Tuning a nanobody against a phage tail protein

The target is a phage tail protein from Enterobacteriaceae, or possibly one domain of it. The binder is a 125-residue nanobody, and both chains are numbered sequentially, with no antibody numbering scheme.

Target sequence: MENYYYSPKENIFYPTSIRRLYEQANSWPSECTPVSDAIFEEFSDIPKGKQRIVGKDGMPALIDIPIKE

Starting nanobody: QVQLVESGGGSVQAGGSLRLSCAASGTTDSVYMMGWFRQAPGKEREGVAALFVNSGATYYADSVKGRFTVSLDNAKNTVYLQMNSLKPEDTALYYCAAIALVLRRGGALDVKAYWGQGTQVTVSA

The site on the target takes in a strand from N11 to P15, a loop with S17 and I18, a helix bearing L21, Y22, Q24 and A25, and a region from F40 to R52. The nanobody's CDR1 and CDR2 face the helix, while CDR3 reaches across the strand to R52. All structures and outcomes here come from computation, and none has been measured. Each mutant is compared with the parent sequence, meaning the best nanobody so far.

The first mutant swaps R to S at position 104, in CDR3, and predicted affinity falls. The arginine hydrogen-bonds to the backbone of target S44 and lies against S44 and I46, whereas serine only grazes them. Its neighbour R105 also loses packing against target I46 and K48, so the long side chain probably helps seat this part of the loop.

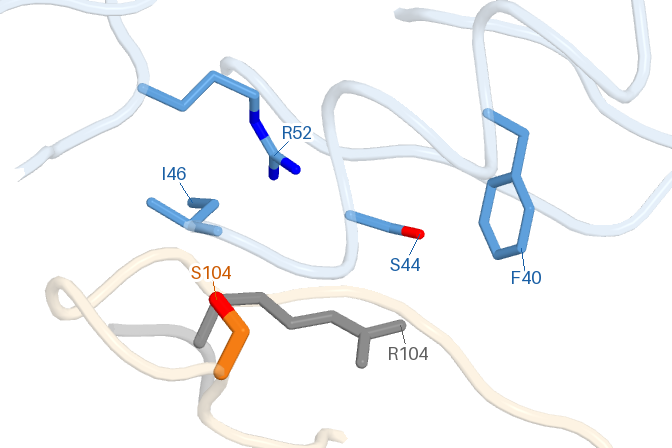
R to S at position 104, with the old side chain in gray, the new one in orange, and target F40, S44, I46 and R52 in blue. Each close-up shows one of several predicted models, with close polar atoms joined by dashes; the description keeps to bonds found in a majority of the models.

With Y to H at position 32, in CDR1, computed binding goes up. Tyrosine both hydrogen-bonds to target Y22 and rests against it, and histidine keeps just the bond. Framework W115 also loses its packing with target S17. The smaller polar ring may fit better, though the contacts don't explain the gain. H32 joins the parent sequence.

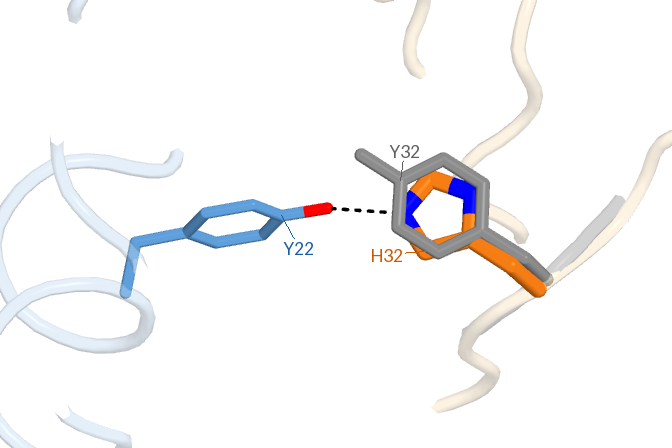
Y to H at position 32, beside target Y22.

Two CDR3 swaps come together, L to I at position 109 and A to V at position 113, and predicted affinity rises. Position 109 gives up a backbone hydrogen bond to target R52, but valine settles against target P15 and I18, which alanine hardly reached. That added hydrophobic contact is a plausible cause, although neither swap is tested alone. Both are carried forward.

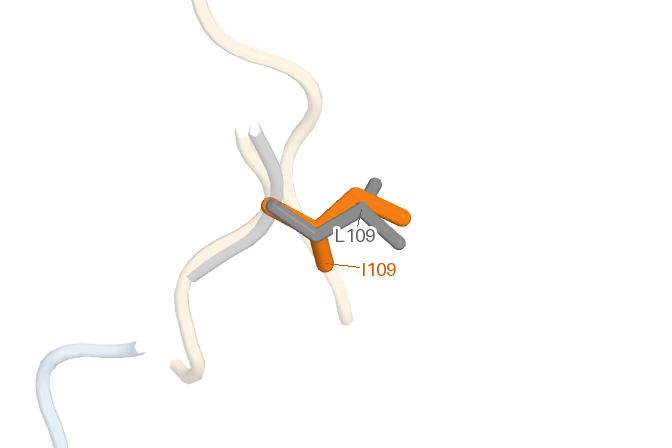
L to I at position 109, with no target residue near enough to draw.

Swapping V to T at position 53, in CDR2, leaves computed binding about the same. The two side chains are similar in shape and neither makes a lasting contact with the target. The parent sequence keeps valine.

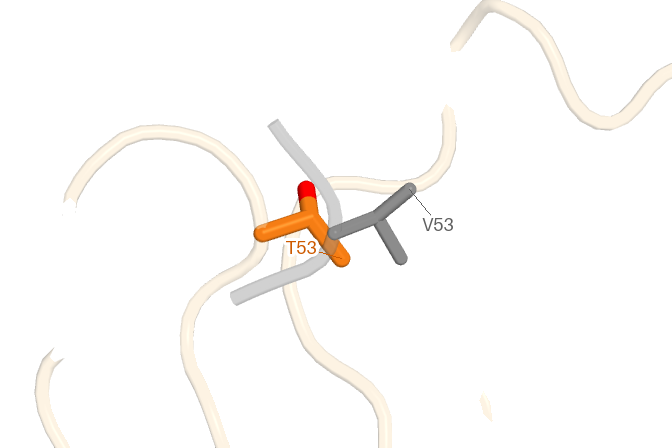
V to T at position 53, with no target residue in drawing range.

The next mutant combines H to F at position 32 with R to T at position 104, and predicted affinity falls sharply. The complex cannot be modelled with confidence, so there are no new contacts to read. Phenylalanine cannot make histidine's hydrogen bond to target Y22, and threonine, like serine earlier, lacks arginine's reach toward target S44. Either could contribute, and both are dropped.

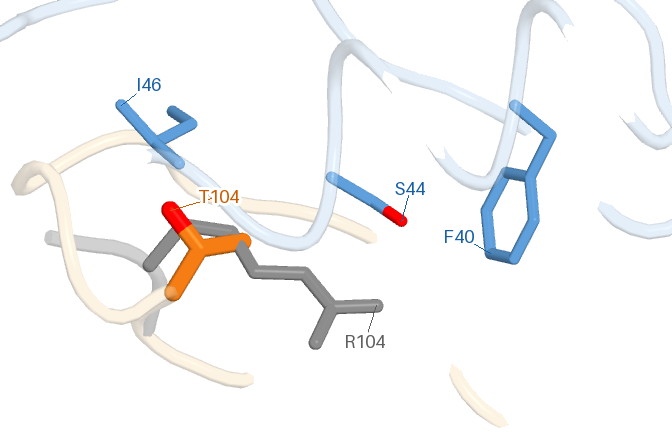
R to T at position 104, near target F40, S44 and I46.

Computed binding goes down with Y to K at position 59, in CDR2, and R to L at position 105, in CDR3. Tyrosine covers target Q24 and A25, while lysine meets only A25. Leucine still lies against target I46 but lacks arginine's hydrogen bond to that backbone and its contact with P47 and K48. R104 regains its bond to target S44, apparently too little to compensate, and the parent sequence stands.

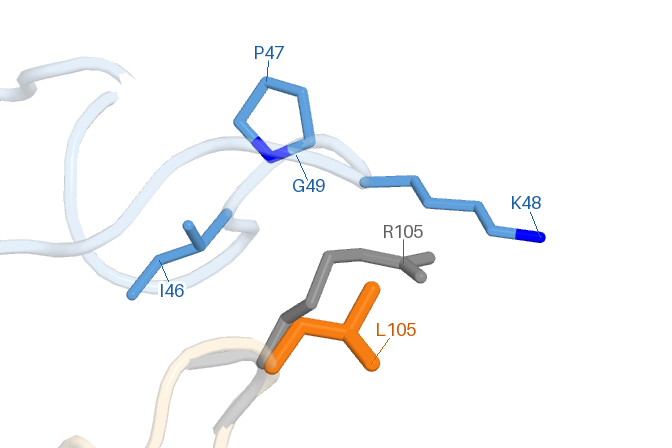
R to L at position 105, alongside target I46, P47, K48 and G49.

After G to S at position 107, in CDR3, predicted affinity holds roughly level. Neither residue engages the target consistently, and although I109 picks up a backbone hydrogen bond to target R52, no clear benefit follows. Glycine stays.

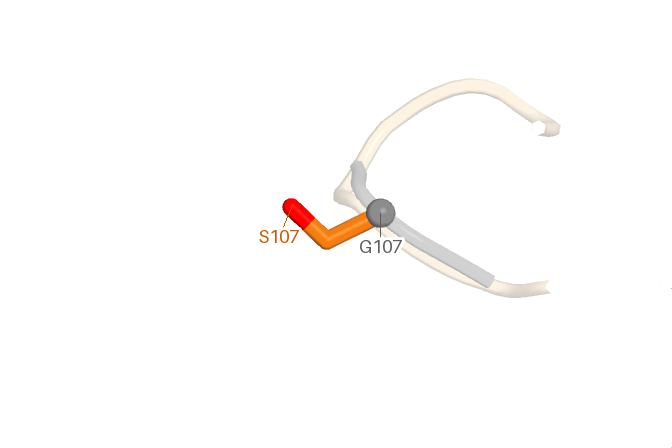
G to S at position 107, with no target residue close enough to show.

Pairing I to F at position 99 with I to V at position 109, both in CDR3, sends computed binding far down. I99 nestles against target I18 and Y22, and phenylalanine retains only I18. Position 109 merely brushes the target before and after, so I suspect the bulky ring fits poorly at 99, though the pair cannot prove it. Neither swap is kept.

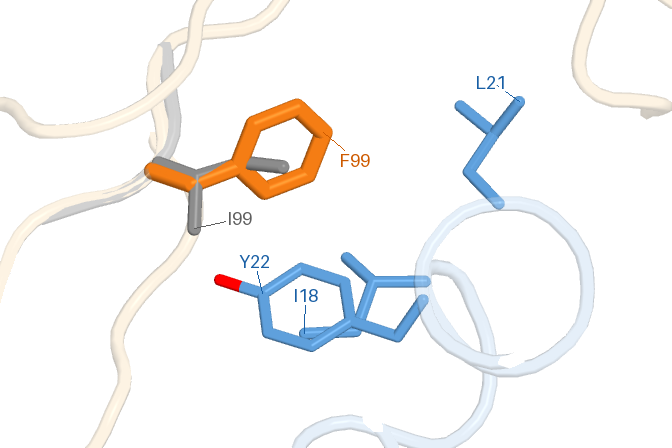
I to F at position 99, facing target I18, L21 and Y22.

For V to G at position 113, predicted affinity falls. Without a side chain, the position all but loses target P15 and I18, and contacts gained along the target helix do not make up for it. This single swap supports the idea that valine usefully covers a hydrophobic patch, and V113 remains.

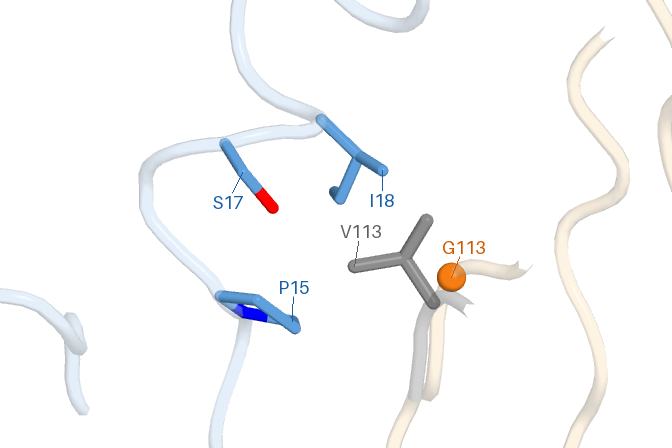
V to G at position 113, next to target P15, S17 and I18.

I to E at position 109 makes little difference to computed binding. Glutamate might be expected to pair with target R52, but the hydrogen bond that appears is a backbone one, with no salt bridge. The side chain seems to matter little here, and the parent sequence is unchanged.

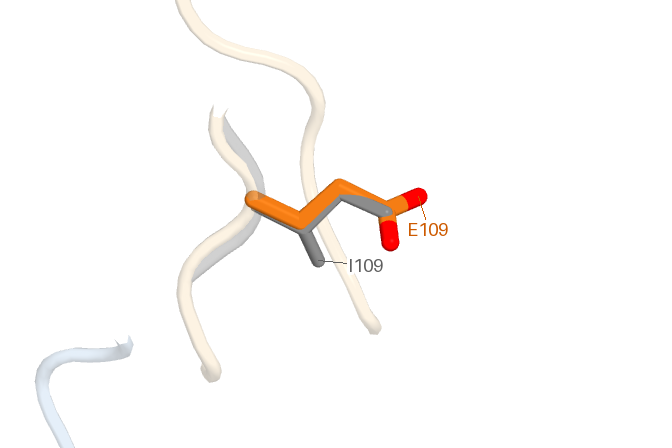
I to E at position 109, with no target residue near enough to appear.

Predicted affinity rises when I to R at position 109 is combined with K to I at position 112, also in CDR3. Arginine makes a backbone hydrogen bond to target R52, as glutamate did without benefit. Lysine at 112 only skims target P15, and isoleucine skims F40 as well. A hydrophobic side chain near that ring may help, but the contact is faint and the credit cannot be divided. Both enter the parent sequence.

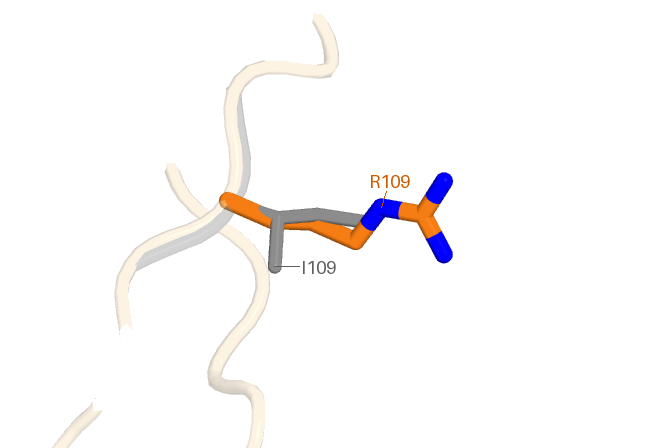
I to R at position 109, with no target residue within drawing distance.

With V to A at position 111, in CDR3, computed binding goes down steeply. The backbone still hydrogen-bonds to the backbone of target F13, and contact with Y14 survives, but contact with P15 is lost. Framework Y60 also loses a backbone hydrogen bond to target Q24. Removing valine's methyl groups probably leaves a gap at a central point of the interface, and the swap is discarded.

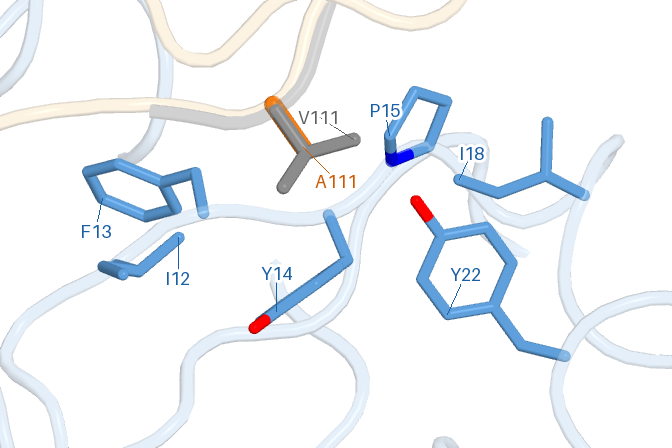
V to A at position 111, among target I12, F13, Y14, P15, I18 and Y22.

Another mutant carries I to L at position 99 and V to I at position 111, and predicted affinity falls a long way. Leucine still meets target I18 and Y22, while isoleucine keeps the backbone bond to target F13 and lies against Y14 and P15. The contacts therefore offer no explanation. One or both positions may need an exact shape, and the parent sequence retains I99 and V111.

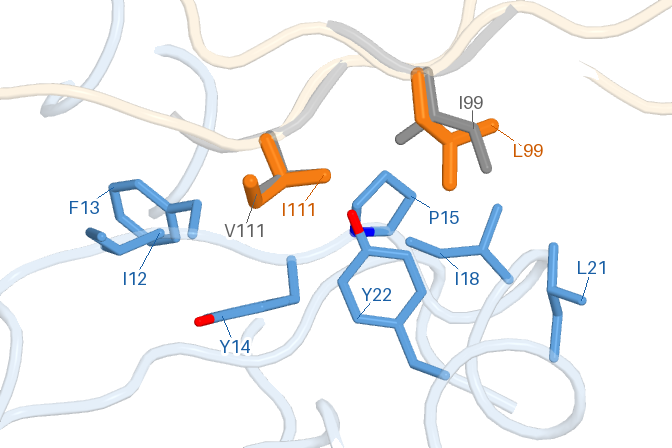
V to I at position 111 and I to L at position 99, with target I12, F13, Y14, P15, I18, L21 and Y22.

On swapping F to G at position 52, in CDR2, computed binding goes up. The ring rested on target A25, and glycine makes no lasting contact. Nanobody M33 and F37 lose packing with target Y22 and L21, respectively, while nanobody Y59 now reaches L21. Removing the ring perhaps lets the helix settle more comfortably against CDR2. G52 is carried forward.

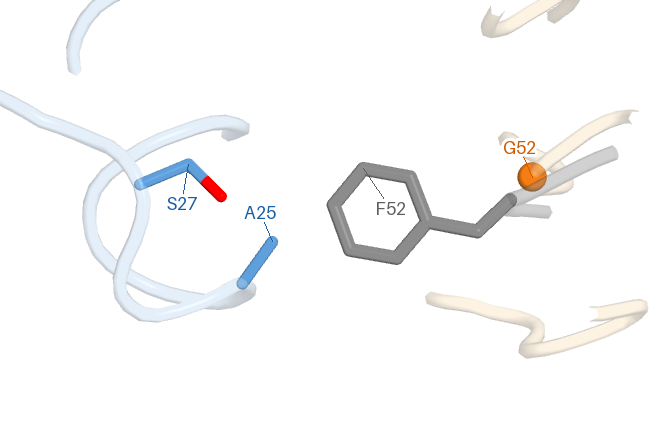
F to G at position 52, near target A25 and S27.

Y to S at position 59 together with V to A at position 113 brings a large fall in predicted affinity. Tyrosine spans target L21, Q24 and A25, and serine holds none of them. Alanine makes only glancing contact with target P15, S17 and I18. Both losses probably matter, in keeping with earlier swaps at these positions, and the parent sequence stays as it is.

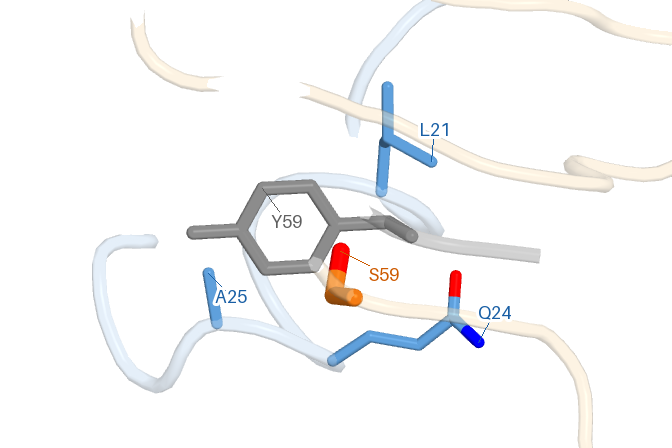
Y to S at position 59, opposite target L21, Q24 and A25.

With G to V at position 106 and D to I at position 110, both in CDR3, computed binding goes down heavily. Valine gains contact with target Q51, and isoleucine lies against target F13 and F40. Gone, however, are aspartate's salt bridge with target R52 and its hydrogen bond to the F13 backbone, and nanobody Y59 and Y60 lose contacts with the helix. The missing carboxylate is the likeliest cause, though replacing glycine could also strain the loop. Neither swap is retained.

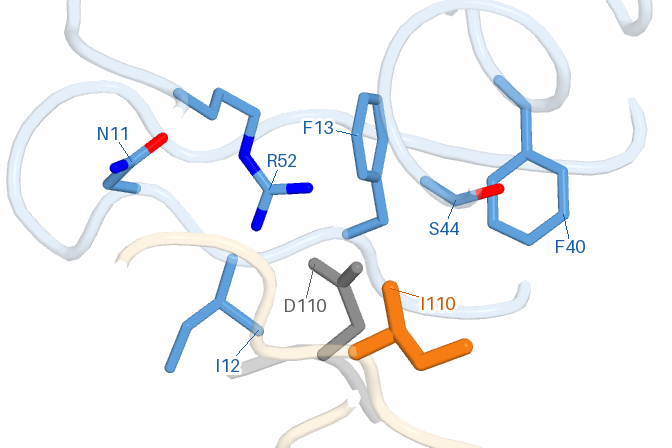
D to I at position 110, with target N11, I12, F13, F40, S44 and R52.

The best design overall differs from the start in carrying H32, G52, R109, I112 and V113. Its predicted affinity is far higher, and its interface is modelled with confidence.

Final nanobody: QVQLVESGGGSVQAGGSLRLSCAASGTTDSVHMMGWFRQAPGKEREGVAALGVNSGATYYADSVKGRFTVSLDNAKNTVYLQMNSLKPEDTALYYCAAIALVLRRGGARDVIVYWGQGTQVTVSA

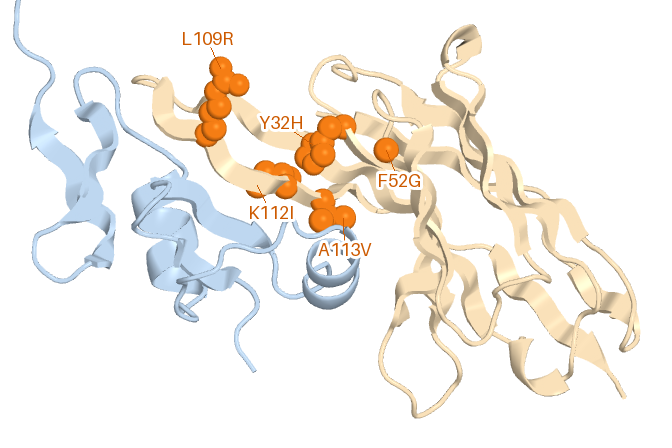
The final complex, with the target in pale blue, the nanobody in pale orange, and side chains that differ from the start as orange spheres.

For this target, the predictions favor a CDR3 that fits closely along the F13 to P15 strand. That means aspartate at 110 to pair with target R52, valine at 111 and 113 against the hydrophobic surface around target P15, and isoleucine at 99 against target I18 and Y22. Arginines at 104 and 105 supply the reach to hydrogen-bond with the target backbone at S44 and I46. Along the target helix, they favor histidine at 32 to bond with Y22, tyrosine at 59 to cover L21, Q24 and A25, and glycine over a bulky ring at nanobody position 52. Isoleucine at 112, which rests on target F40 in the final model, is favored alongside R109, while positions 53, 107 and 109 look tolerant of the swaps tried. The predictions argue against shrinking 104, 111 or 113 and, less directly because those swaps came in pairs, against reshaping 99, enlarging 111, or replacing Y59, R105 or D110.